The target is bacterial phosphopantetheine adenylyltransferase, an enzyme of coenzyme A biosynthesis.

Target sequence: MRCAVYPGSFDPVTFGHLDIIQRASKLADRIVVGIAAHSGKTPLFTVAERIDLLNEVLKETPLPGKCEVVVEGFDTLLIHFMNKHKAQMVIRGVRQYSDFEYEAQMSALNAKLSNRDIETVFLAANPEYQSIASRFIKQVAQLGGDVSPFVPPQIVAALNKKA

The starting design is an 84-residue minibinder: SDDFDYDSEEGFSEDFKLFIELAKALKDEDKDKIKELMKKMGLNVTEDIVELMIRIFKKEAEEEYEEGLEGGYILFNMLNGVDN

The predicted pose of the binder on its target:
């Protein structure tokens, strides 16, 4: 069984994240979506809320492969979280070329730290989703903007409740 | 512990406290302390890894930040591939 970890803040999950999950489902038998517990000082949603929201969204997200997707929070090193789940791959979305140099350096570091037991798989963002970042979505929602082009309806509802 | 409540206001896990200490050691370029803290995190690192970590962290923390907790968040996101 091939298991992958997809780490992120998911505060909140966006269509860009879902696109990556759907495409990664063709690469692995199991994906652990890792909710980063310490991605920022003032998260909009708690880890528990992000887990619940992502599970709600995933119920209505078709997967092209026969892949189990599970959601779990973590506050450890990524390599320890991957070892906990016996994951061999970490999935990273890349939105812009300028991000790739940094991501390649982090991939090399994680490979060295894991004695090369972990591979980083980069998935380039589809152009449709390259401008979507959770921080931007939060700012748009705060200003009363319509975020429905960027996030699923469950997330729109959750953002409106926080407003 | 596996039962730690990530959403609790009572404090940080032992692992995240290590990220805070490690961020300070990286800012100070204290190679011996970096190796010590990485070993507490279960990792034996070579000199070239330590130098790579210092270089990347100082570039990421180049912007203004308050010492301590802010460094911990920066380092956590850096090492765990987390961005927004």

The site on the target includes a loop around H38, the stretch from G73 to H80, the region around R92, and a helical face from Y102 to L113. All structures and outcomes here are computed, so a prediction rather than an experiment decides how each variant fares. Every mutation is in the binder, and each variant is compared with the parent sequence, the best design so far.

The first variant is D15→N + F19→M, in the binder's first helix. D15 lies against target T76, near the like charge of target D75, while F19 contacts target T76 and L77. Predicted binding is essentially unchanged. N15 hydrogen-bonds to the backbone of D75 and M19 keeps only L77, so relief of charge repulsion may be offset by lost packing.

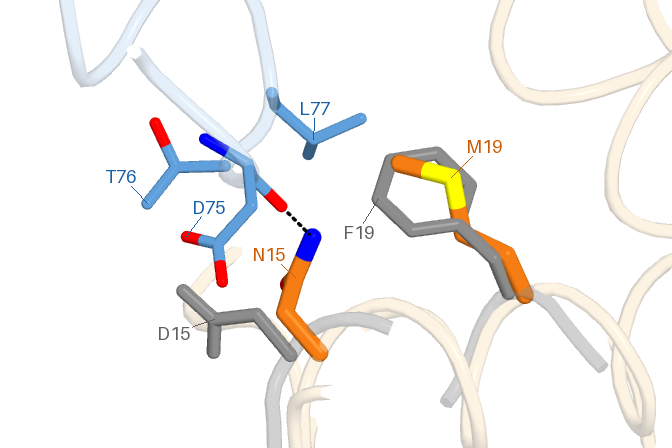
D15→N + F19→M beside target D75, T76 and L77, with old side chains in gray, new ones in orange and target residues in blue. Dashes in these pictures mark polar contacts in a single prediction; some don't hold up in repeat predictions, and the text doesn't count them.

F4→Y adds a hydroxyl to a loop residue that only grazes target D75. The variant ranks level with the parent sequence. Y4 is just as peripheral, and its hydroxyl appears to find no useful partner.

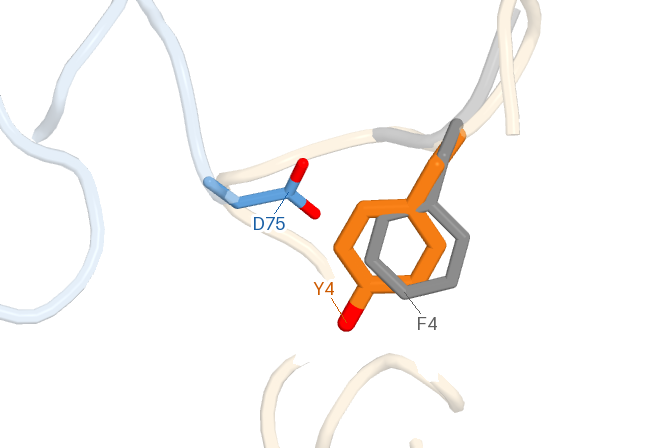
F4→Y near target D75.

L43→K + I56→Q replaces two hydrophobic residues. Loop residue L43 nestles among target L77, I79 and L113, and I56, in the third helix, meets target M106. The pair is predicted to diminish binding. K43 still touches L113 and hydrogen-bonds to its backbone but loses L77 and I79, while Q56 stays against M106. These greasy surfaces probably suit polar side chains poorly, though either mutation could be responsible.

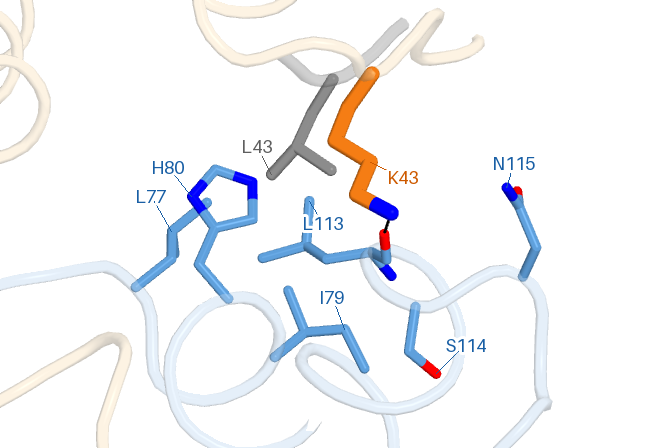
L43→K with target L77, I79, H80 and L113 to N115.

In I49→V + L79→E, the third helix's I49 starts out against target K112, and the fourth helix's L79 against target L77. This variant ranks lower. The complex cannot be modelled reliably, so its new contacts are unknown. A charge in a hydrophobic spot is a plausible cost, but the shorter valine may matter too.

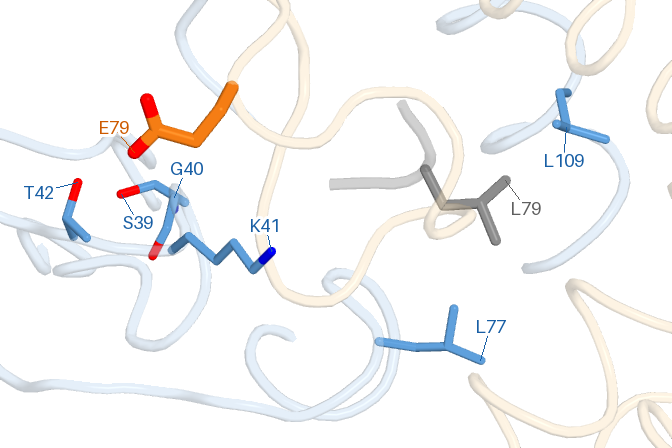
L79→E laid onto the parent's pose, with target S39 to T42, L77 and L109.

M38→K + E60→K introduces lysines where the second helix touches target L113 and the third touches target Y102. The result is expected to be a weaker binder. K60 remains against Y102, but K38 has no lasting contact with the target. Losing methionine's hydrophobic contact may explain the drop, although the charge reversal at 60 is not tested alone.

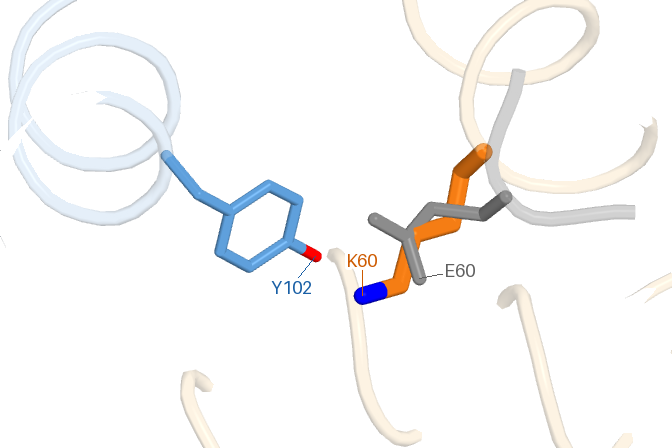
E60→K beside target Y102.

Y6→N removes a loop aromatic that contacts target A37, V47, G73, F74 and D75 and hydrogen-bonds to the G73 backbone. The ranking hardly moves. N6 disengages, but binder F4 takes up contact with V47, G73 and F74, suggesting that a neighboring ring can fill the vacancy.

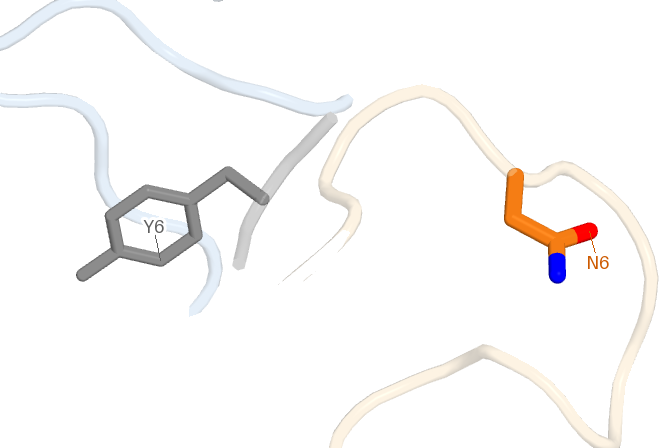
Y6→N, with the old binder laid onto the new pose and no target residue close enough to draw.

G81→Q adds a side chain just past the fourth helix, where glycine offers only a backbone hydrogen bond to target R92. The mutation is predicted to boost binding, and the variant becomes the parent sequence. Q81 keeps that bond, rests against target R92 and M106, and hydrogen-bonds to target E103, S107 and N110. An amide can both donate and accept hydrogen bonds, which likely suits this polar pocket. Elsewhere, binder N44 engages the backbone of target K112 and L113.

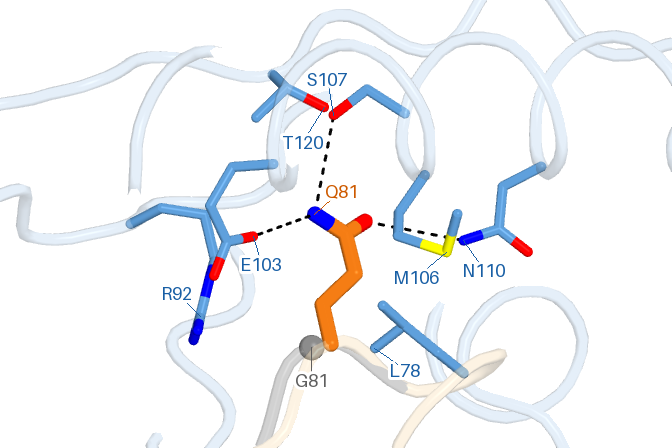
G81→Q among target L78, R92, E103, M106, S107, N110 and T120.

L52→F + E60→I alters the third helix, where L52 touches target L109 and K112, and E60 touches target Y102. This variant ranks far higher, and both mutations are carried forward. F52 keeps the same partners, while I60 makes no persistent contact in this model. The larger ring may cover L109 and the aliphatic stem of K112 better. However, binder S13 and D15 also gain hydrogen bonds to the backbone of target D75 and L77, respectively, and neither mutation can be credited alone.

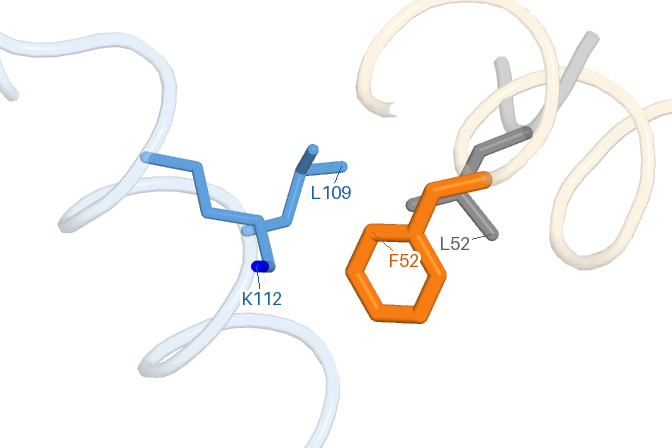
L52→F against target L109 and K112.

E29→D + Y73→R pairs a loop position away from the interface with a fourth-helix tyrosine that lies on target H38 and G40. Predicted binding diminishes. D29 stays out of contact, and R73 keeps the tyrosine's partners while adding target K41. Neighboring positive charges could be unfavorable, and the new backbone bonds made by binder S13 and D15 disappear, but the cause is uncertain.

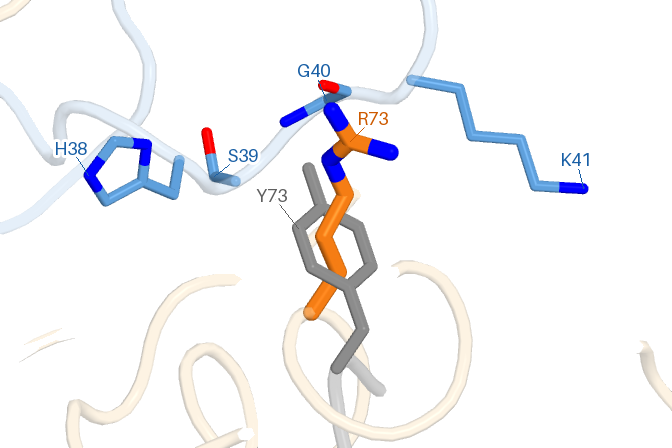
Y73→R along target H38, S39, G40 and K41.

D7→T + Q81→E changes a loop residue that brushes target A48, along with the glutamine hydrogen-bonded to target E103 and N110. The variant is expected to be a much weaker binder. T7 makes no stable contact. E81 forms a salt bridge with target R92, but it loses the bond to E103 and now faces that residue's like charge. This repulsion plausibly outweighs the salt bridge, though D7→T may contribute.

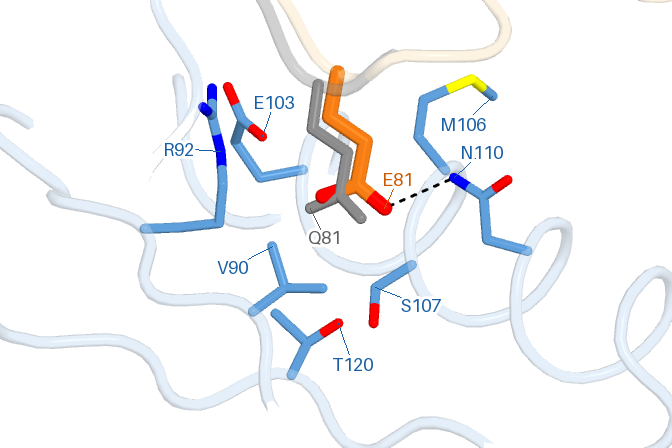
Q81→E among target V90, R92, E103, M106, S107, N110 and T120.

In F19→M + Y73→R, the outgoing phenylalanine by now only skims target L77, and the tyrosine contacts target H38 and G40. The variant ties with the parent sequence. M19 settles against L77, and R73 runs along target H38 to K41, hydrogen-bonding to the S39 backbone. Binder F52 loses target K112, so gains and losses may cancel.

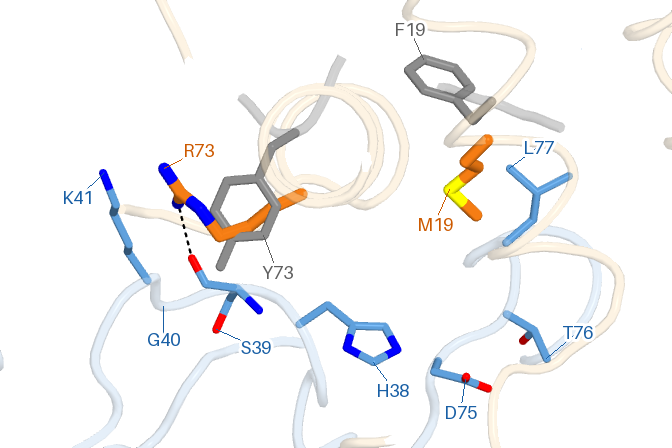
F19→M + Y73→R with target H38 to K41 and D75 to L77.

F12→Y + Y73→R changes two aromatics that both touch target H38, one from a loop and one from the fourth helix. This combination ranks higher and becomes the parent sequence. Y12 stays on H38, while R73 contacts H38 and target G40 and hydrogen-bonds to the backbone of H38 and S39. Binder N77 also bonds to the S39 backbone. Arginine suits exposed carbonyls, yet Y73→R has now appeared in variants ranking lower, level and higher. Its value may depend on context, or Y12 may supply the gain.

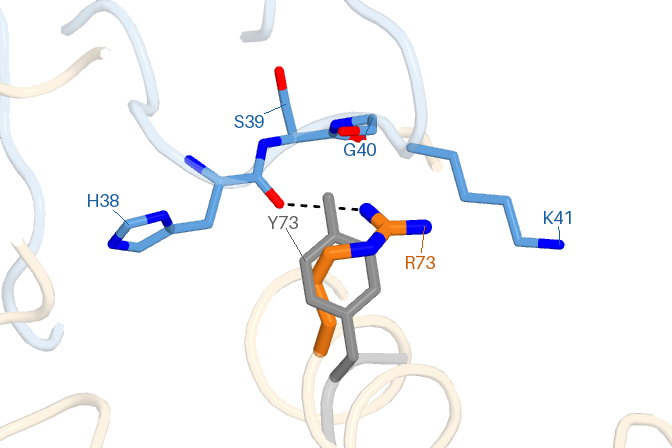
Y73→R beside the target loop from H38 to K41.

Y6→F + D7→G removes the hydroxyl of the tyrosine bonded to the backbone of target G73, and the side chain that touches target T46. No real change in binding is predicted. F6 retains the ring's contacts without the hydrogen bond, and G7 loses touch with the target. Both lost interactions seem dispensable here.

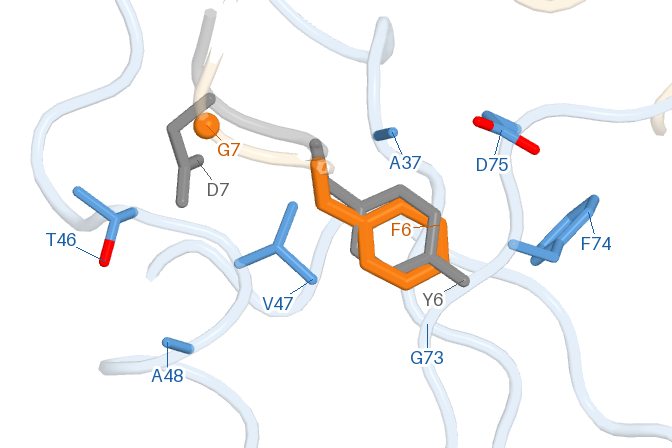
Y6→F + D7→G near target A37, T46 to A48 and G73 to D75.

D15→L + N44→T changes two polar residues. D15 now hydrogen-bonds to target H80 and the L77 backbone, while loop residue N44 bonds to the backbone of target K112, L113 and S114. The pair is predicted to diminish binding sharply. L15 touches only target T76, and binder S13 lets go of target D75. T44 bonds to the L113 backbone and to target N115, but loses K112 and S114. Disrupted hydrogen bonding is the likely cost, with each mutation's share unknown.

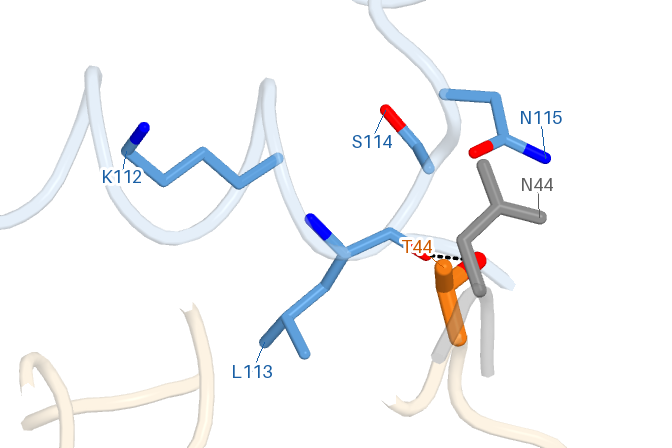
N44→T beside target K112, L113, S114 and N115.

I49→V, this time alone, trims a methyl group from the residue resting on target K112. The variant ranks far lower. V49 still touches K112, while distant contacts shift, with binder F4 and S13 loosening their hold on target D75. The local contacts do not explain so large a drop, though isoleucine may help seat the third helix.

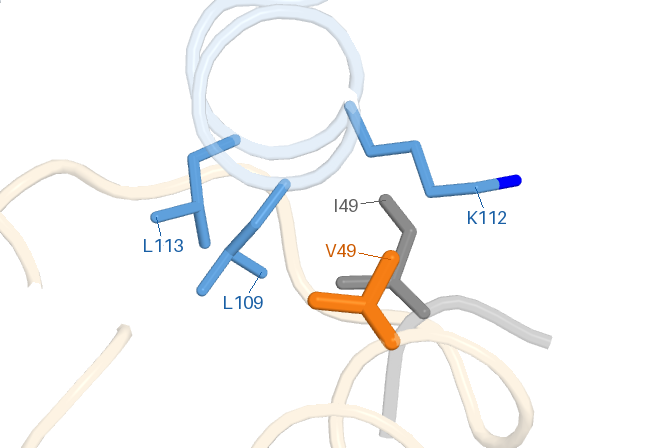
I49→V near target L109, K112 and L113.

The best design carries F12→Y + L52→F + E60→I + Y73→R + G81→Q. It ranks far higher than the starting design, and its interface is predicted with confidence.

Final sequence: SDDFDYDSEEGYSEDFKLFIELAKALKDEDKDKIKELMKKMGLNVTEDIVEFMIRIFKKIAEEEYEEGLEGGRILFNMLNQVDN

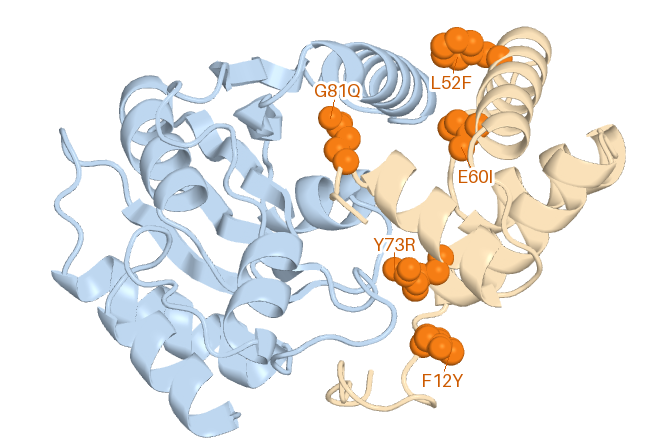
The final complex, with the target in pale blue, the binder in pale orange and the side chains that differ from the start as orange spheres.

Against this target, the predictions favor a neutral amide at binder position 81, hydrogen-bonding in the pocket around target E103 and N110. They favor hydrophobic cover along the target helix from Y102 to L113, supplied by binder L43, I49, F52, I56 and L79, with I60 reaching Y102 in the final model. They also favor polar residues that engage the target's backbone: binder D15 at target L77, N44 at K112 to S114 and, in combination with Y12, R73 at H38 and S39.

The binder's N-terminal loop appears more forgiving, provided an aromatic ring remains to cover target V47 and F74. The clearest thing to avoid is shortening I49 to valine. Results from paired mutations also argue against an acid at 81, charged or polar replacements at the hydrophobic contacts, and changing D15 to leucine together with N44 to threonine.